How can a small protein grip a surface where arginines and aspartates lie among nonpolar side chains and glycine-containing loops? Charged groups and backbone amides need partners when they give up water, while nonpolar patches need a close fit. This site belongs to a CBS domain-containing protein from Streptomyces, and the binder is an 80-residue minibinder.

Target sequence: MARRPLVSARDLATPYASVTTDESANAAIRLLTEHSLPALLVVDGHGMPYAVVPVSELVRQLVPEPALDDPLRAAVLRDEPSERLAASLEEQTVGDWLPRRGFGPRCVGPDATAAQIAAVMARRRIPLVPVVEQVDDKEARMLGVVSATAVMRYLITPSDSADRR

Starting binder: MERIRLERSTTPDMVLFYIFLEDPETGKLYNVDVDEDGNPHPFDDDSPGAPVIHYLRKEFVPEDLPDEMTLEDFVELVRR

Co-folded model of the target and the binder:
């Protein structure tokens, strides 16, 4: 039997650069900028997804609250935020730096379809989704991540679109 | 009230939830993505391996959490 057509999260998943919660916040920013990554992938000490943070959200966290409310005030910041920020980030781990959230990152299982992954990305406004496989009743592992571009590539495939509509 | 079925896996720091909503007319299970406001977004596909996984830090999950509950009760659990 020929097996061709359904593309799953397992098929789409690729390696993606990450930091652990124990690494410095400076290391995370360096990783993002040196590799031009669209989001920070944070894993815990066991390699499980801890957070996926779009770069736009990280930038938002670096801007002082008054500057967020008034773009003109952002343009006239006189302090060197980078000096104080760099010193603060050097002393913080990623786990300490990032805000805690009720839910962790939204992930998919290996059998999720490109359409299902796209729905998660759109709802959450995130550019990548970790793929997690349950190994047994009590253990899971991350296989990689699915990027927005990988999803878009498969969603616009003519044969797939024609079959659906 | 809508009833959900929870399947879960535990890592050292996190509990992974696979959340299913049952259609009361057909009994069909739909995998659900629960948003930040607590609204469920079911998918049409309920194949094995549930496509969406919710994480919650282990310290916030009751040790005796049941495998089935109302959606309302689950939302209250995760809003903490």
């Amino acid at each position: 039997m020929a097996r061709r057509p359904l593309v799953s999260a397992r098929d789409l998943a690729t390696p993606y650069a990450s930091v652990t919660t124990d690494e410095s916040a400076n290391a995370a920013i360096r990783l993002l900028t040196e590799h031009s990554l669209p989001a920070l992938l944070v894993v815990d000490g066991h390699g499980m997804p801890y957070a996926v943070v779009p770069v736009s959200e990280l930038v938002r966290q670096l801007v002082p609250e008054p500057a967020l409310d008034d773009p003109l005030r952002a343009a006239v910041l006189r302090d060197e935020p980078s000096e104080r920020l760099a010193a603060s980030l050097e002393e913080q781990t990623v786990g300490d730096w990032l805000p805690r959230r009720g839910f962790g990152p939204r992930c998919v299982g290996p059998d999720a379809t490109a359409a299902q992954i796209a729905a998660v990305m759109a709802r959450r406004r995130i550019p990548l989704v970790p793929v997690v496989e349950q190994v047994d009743d009590k253990e899971a592992r991350m296989l990689g991540v699915v990027s927005a571009t990988a999803v878009m590539r498969y969603l616009i495939t003519p044969s797939d679109s024609a079959d659906r509509r | 009230m809508e009833r959900i079925r929870l399947e879960r896996s535990t890592t050292p720091d996190m509990v992974l939830f696979y959340i299913f909503l049952e259609d009361p007319e057909t009994g069909k299970l739909y995998n659900v993505d629960v948003d930040e406001d607590g609204n469920p977004h079911p998918f049409d596909d309920d194949s094995p391996g549930a496509p969406v996984i919710h994480y919650l830090r282990k310290e916030f999950v009751p040790e005796d959490l049941p495998d089935e509950m109302t959606l309302e009760d689950f939302v209250e659990l995760v809003r903490r």

All structures and binding effects here are computed, not measured. Mutations always refer to the binder, and each variant is made from, and compared with, the best design so far.

## Variant 1

Binder Met14 grazes target Gly104, and binder Val78, in the helix, rests against target Phe103. Do p.Met14Arg and p.Val78Leu impair binding?

Prediction: No, they improve binding, and both are carried forward. Arg14 forms a salt bridge with target Asp44 and touches Met48, while Leu78 keeps the Phe103 contact. Charge pairing or the larger nonpolar side chain could be responsible.

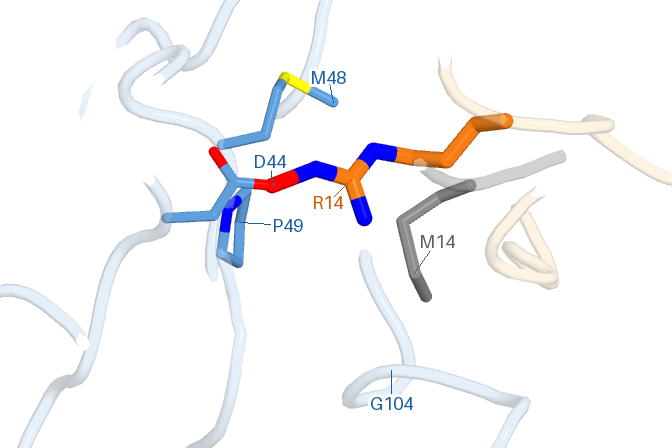
The p.Met14Arg site, with the old side chain gray, the new one orange, and target Asp44, Met48, Pro49 and Gly104 blue. The close-ups each come from a single predicted structure, whose polar contacts are dashed; some don't hold up in repeat predictions, and the text doesn't count them.

## Variant 2

Binder Asp13 lies by target Asp44 and His46, His41 against target Arg123, and Phe60 against target Arg101 and Gly102. Is binding increased, decreased or unchanged by p.Asp13Leu, p.His41Met and p.Phe60Tyr?

Prediction: Greatly decreased. No reliable bound arrangement emerges, so contacts cannot show which mutation matters.

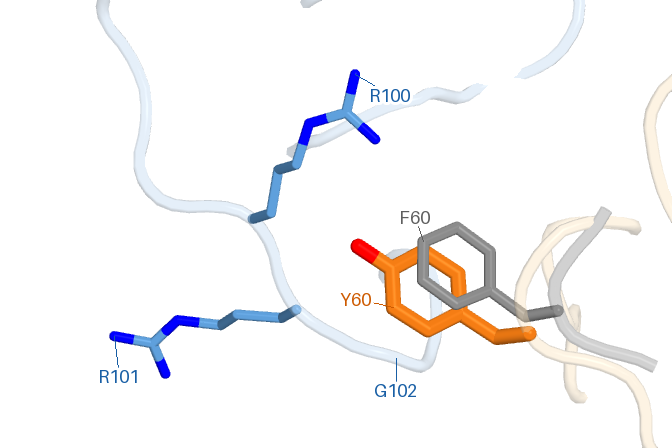
The p.Phe60Tyr site with target Arg100, Arg101 and Gly102.

## Variant 3

Binder Asp33 pairs with target Arg123 and Arg124, Pro48 has no steady partner, and Arg57 hydrogen-bonds to the target backbone at Tyr50, Arg101 and Gly102. If p.Asp33Phe, p.Pro48Tyr and p.Arg57Phe were the only differences, would binding remain the same?

Prediction: No, it would fall sharply, and the binder cannot be placed with confidence. Phenylalanine can supply neither salt bridges nor side-chain hydrogen bonds, which plausibly contributes.

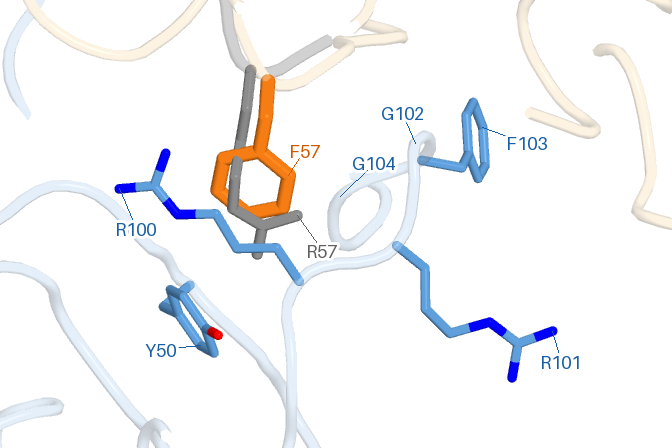
The p.Arg57Phe site with target Tyr50 and Arg100 through Gly104.

## Variant 4

Binder loop residues Pro12 and Asp45 respectively touch target Lys138 and hydrogen-bond to target Gln116, while Leu78 meets target Phe103. Are p.Pro12Tyr, p.Asp45Gln and p.Leu78Val an upgrade?

Prediction: No, a downgrade. Tyr12 lies against target His46, Val78 still reaches Phe103, and Gln45 only brushes Gln116. The lost hydrogen bond may matter, though its effect is not isolated.

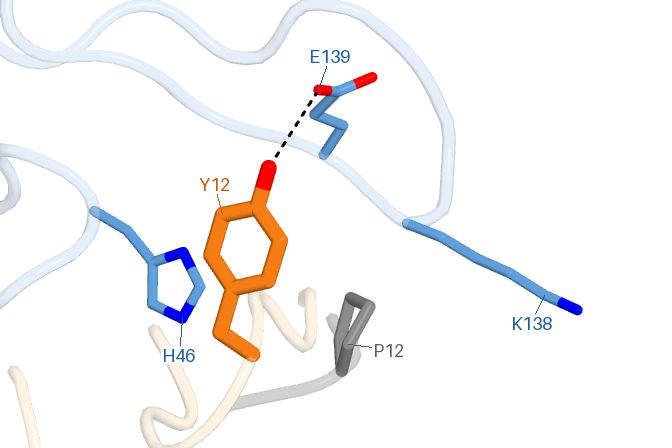
The p.Pro12Tyr site with target His46, Lys138 and Glu139.

## Variant 5

Leu77, in the binder's helix, leans on target Phe103. Could p.Leu77Ile boost binding?

Prediction: No, it likely reduces binding. Ile77 makes no lasting target contact. The two side chains are isomers, so shape is the likely cause: isoleucine branches nearer the backbone and may miss the ring.

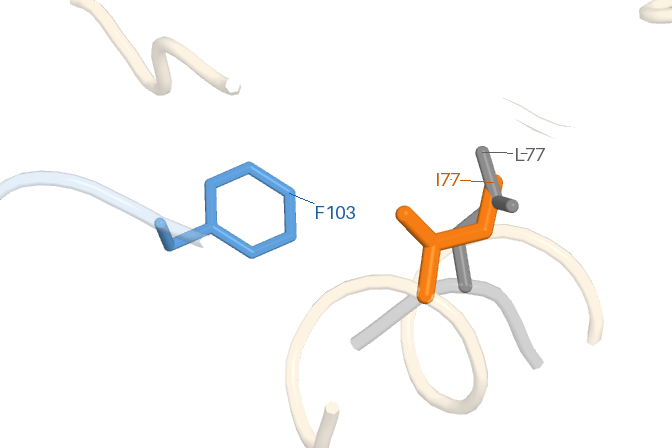
The p.Leu77Ile site with target Phe103.

## Variant 6

Binder Ile53 pairs backbones with target Cys107 and touches Val132, while binder Arg57 bonds to target Tyr50, Arg101 and Gly102. Do p.Ile53Phe and p.Arg57Val leave binding unchanged?

Prediction: No, binding drops steeply, leaving no trustworthy model of the complex. Valine lacks arginine's reach and side-chain hydrogen-bond donors, and phenylalanine may crowd position 53. Either could account for the loss.

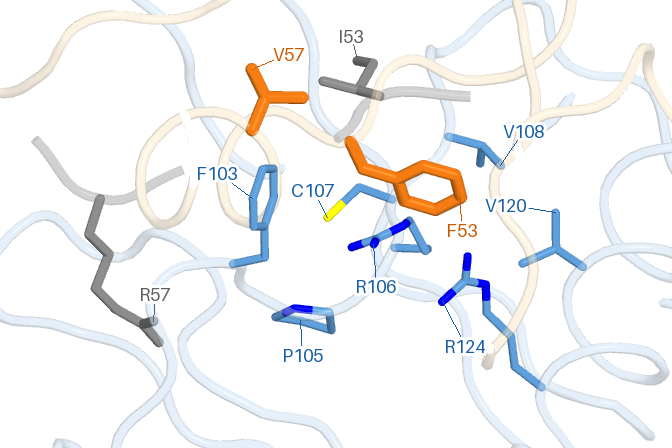
The p.Arg57Val and p.Ile53Phe mutations overlaid on the earlier design's pose, with target residues including Phe103, Arg106, Cys107 and Val108.

## Variant 7

Binder Asp33 pairs with target Arg123 and Arg124, Ile53 meets target Cys107 and Val132, and Phe60 covers target Arg101 and Gly102. Do p.Asp33Asn, p.Ile53Leu and p.Phe60Leu impair binding?

Prediction: Yes, severely, and no dependable placement remains to inspect. These seemingly conservative mutations remove a charge, move a branch and replace an aromatic ring, any of which could matter.

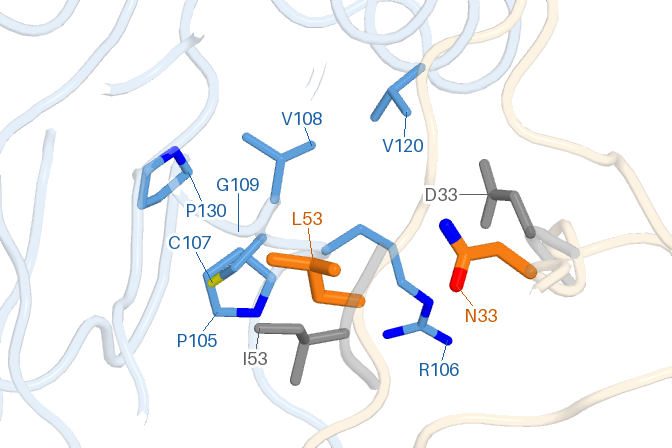
The p.Ile53Leu and p.Asp33Asn mutations overlaid on the earlier design's pose, with target Pro105 through Gly109, Val120 and Pro130.

## Variant 8

Tyr55, in the binder's fifth strand, shares a backbone hydrogen bond with target Gly104 and touches Cys107. Is the effect of p.Tyr55Met best classed as increased, decreased or unchanged binding?

Prediction: Increased, and the mutation is kept. Met55 preserves the backbone bond and nestles against target Met48, Pro49 and Val132. A flexible nonpolar chain probably fits this patch better than a rigid ring.

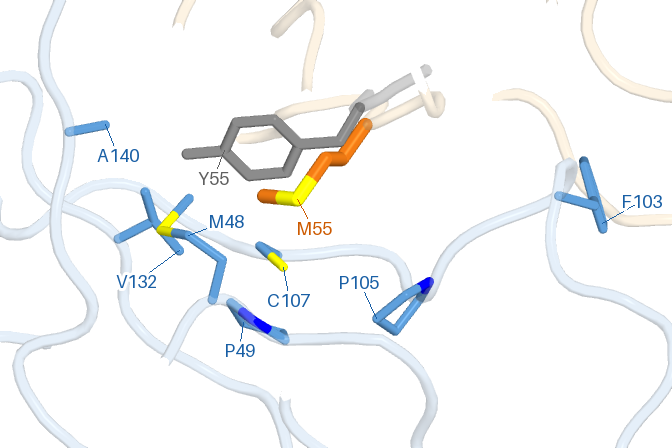
The p.Tyr55Met site with target residues including Met48, Pro49, Cys107 and Val132.

## Variant 9

Asp35, in the binder's third strand, sits against target Arg123. If p.Asp35Glu were the only difference, would binding remain the same?

Prediction: No, it would decrease. Glu35 keeps both the charge and the Arg123 contact. Elsewhere binder Ser9 loses its hydrogen bond to target Gln134, but the local contacts do not explain the result.

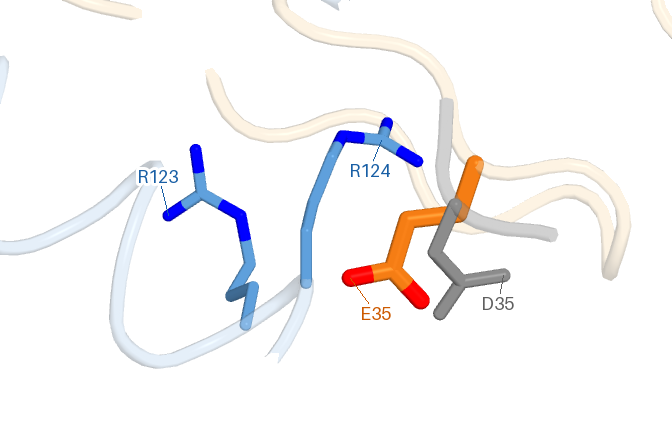
The p.Asp35Glu site with target Arg123 and Arg124.

## Variant 10

Binder Asp13 hydrogen-bonds to target His46 but lies near the like charge of target Asp44. Binder Asp45 hydrogen-bonds to target Gln116. Are p.Asp13Ile and p.Asp45Ser an upgrade?

Prediction: No, a downgrade. Ile13 rests on Asp44 and His46, and Ser45 has no steady partner. Losing the hydrogen bonds may outweigh any relief from repulsion.

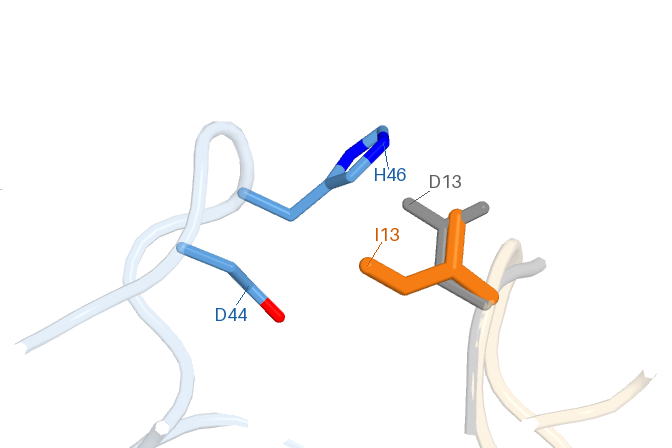
The p.Asp13Ile site with target Asp44 and His46.

## Variant 11

In the binder's second strand, Leu16 skims target Val132 and Ala140, and Tyr18 skims target Gln134. Binder Phe43 lies on target Gln116. Could p.Leu16Phe, p.Tyr18Arg and p.Phe43Leu boost binding?

Prediction: No, they likely reduce it greatly. The complex is too uncertain to interpret, leaving added bulk, added charge and the lost ring at 43 all as candidates.

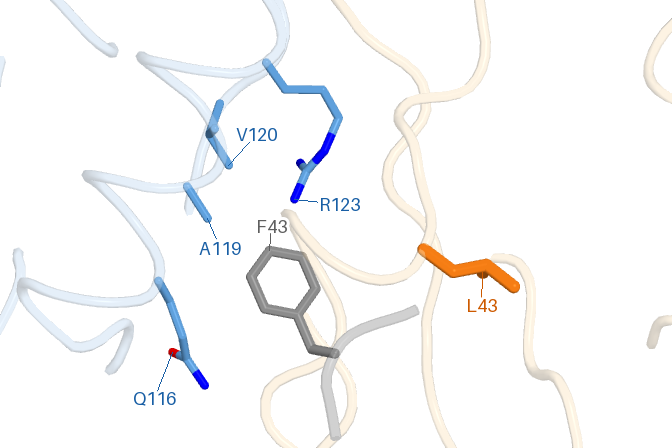
The p.Phe43Leu mutation overlaid on the earlier design's pose, with target Gln116, Ala119, Val120 and Arg123.

## Variant 12

Binder Asp13 bonds to target His46 close to target Asp44, which forms a salt bridge with binder Arg14. Binder Tyr18 just reaches target Gln134. Do p.Asp13Asn, p.Arg14Met and p.Tyr18Asn leave binding unchanged?

Prediction: No, binding goes up, and all three are carried forward. Asn13 hydrogen-bonds to Asp44 and Asn18 to Gln134, while Met14 makes only glancing contacts. Binder Ser9 and Thr10 also gain bonds to the target backbone at Asp136 and Asp137. Less repulsion and new hydrogen bonds plausibly outweigh the lost salt bridge, though no single mutation can be credited.

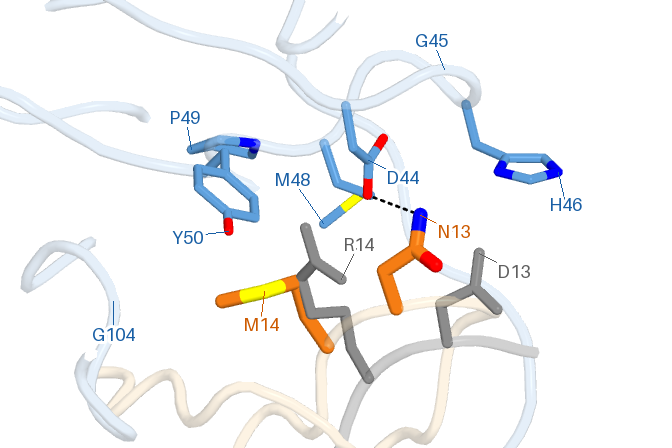
The p.Arg14Met and p.Asp13Asn sites with target residues including Asp44, His46, Pro49 and Gly104.

## Variant 13

Binder Val34 makes a backbone hydrogen bond to target Arg106, Met55 contacts target Pro49, Gly104, Pro105 and Cys107, and Glu59 pairs with target Arg100. Do p.Val34Tyr, p.Met55Val and p.Glu59Asp impair binding?

Prediction: Yes, binding is impaired. Tyr34 keeps its backbone bond and adds one to target Arg124, and Asp59 retains the salt bridge. Val55 still engages Gly104 and Cys107 but misses the prolines, so shorter reach may contribute.

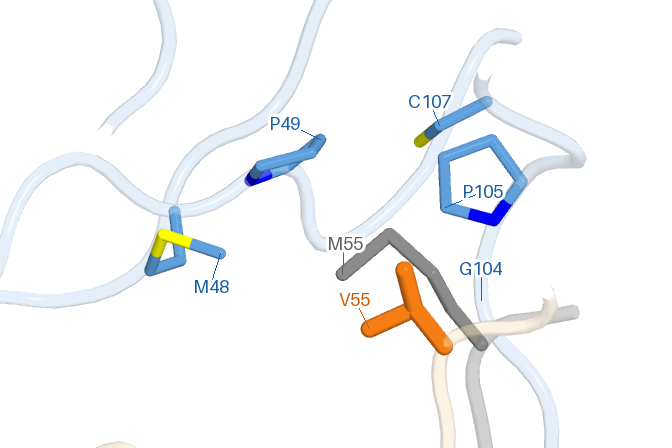
The p.Met55Val site with target Met48, Pro49, Gly104, Pro105 and Cys107.

## Variant 14

Binder Thr11 touches target Met48, while Leu56 only grazes the target loop from Gly102 to Gly104. Is binding increased, decreased or unchanged by p.Thr11Met and p.Leu56Ser?

Prediction: About unchanged, and neither is kept. Met11 additionally reaches target Glu139 and Ala140, and Ser56 brushes Gly102. Binder Asn13 and Arg57 lose hydrogen bonds, so gains and losses may cancel.

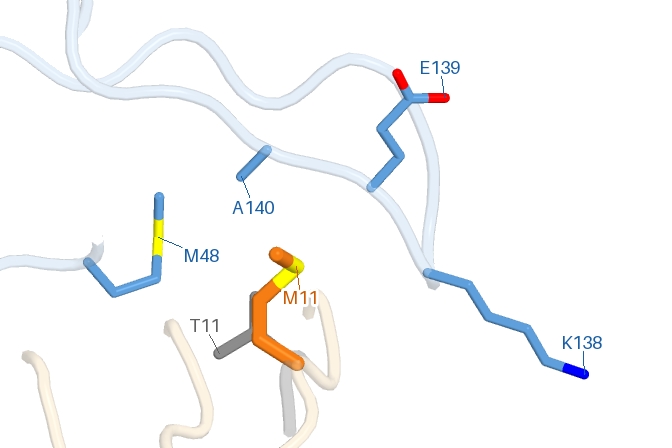
The p.Thr11Met site with target Met48, Lys138, Glu139 and Ala140.

## Variant 15

Binder Arg8 lightly touches target Asp137, Phe43 rests on target Gln116, and Glu59 pairs with target Arg100. If p.Arg8Ser, p.Phe43Glu and p.Glu59Asp were the only differences, would binding remain the same?

Prediction: No, it would decrease. Ser8 has no stable contact, Glu43 hardly reaches Gln116, and Asp59 keeps its salt bridge. Poorer packing at 43 may contribute, as may the loss of binder Asn18's bond to target Gln134.

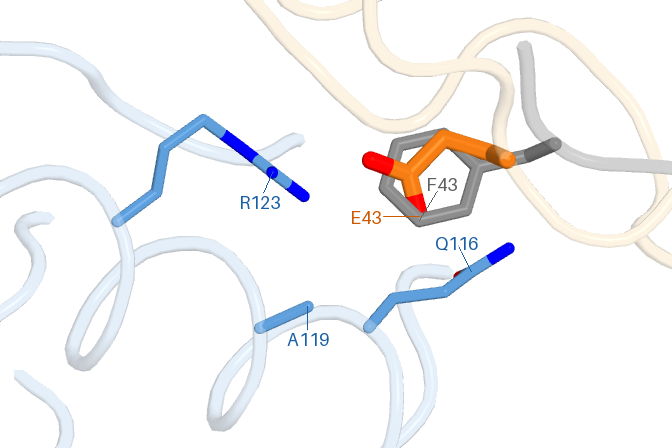
The p.Phe43Glu site with target Gln116, Ala119 and Arg123.

## What the predictions favor

Variant 12 is the best overall and is predicted to bind far better than the start. It carries p.Asp13Asn, p.Tyr18Asn, p.Tyr55Met and p.Val78Leu, with position 14 back at methionine.

Final binder: MERIRLERSTTPNMVLFNIFLEDPETGKLYNVDVDEDGNPHPFDDDSPGAPVIHMLRKEFVPEDLPDEMTLEDFVELLRR

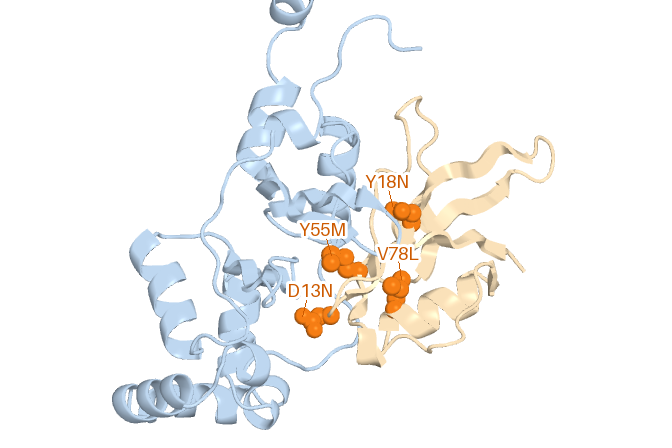
The final complex, with the target pale blue, the binder pale orange, and side chains that differ from the start as orange spheres.

The modelled interface is built along backbone hydrogen bonds from binder Pro51, Ile53, Met55 and Arg57 to target Gly109, Cys107, Gly104 and Gly102, respectively. Single mutations give the clearest side-chain preferences: flexible methionine over tyrosine at 55, leucine over isoleucine at 77, and aspartate over glutamate at 35.

Combined mutations give more tentative guidance. The predictions favor neutral amides at binder positions 13 and 18, facing target Asp44 and Gln134, and aspartates at 33 and 45, facing the target's arginines and Gln116. They also favor keeping the binder's long, hydrogen-bonding Arg57, aromatic Phe43 and Phe60, and aliphatic Ile53 and Leu78. They argue against trading hydrogen-bonding side chains for nonpolar ones without compensation, shortening residue 55, or assuming that a chemically similar replacement will fit.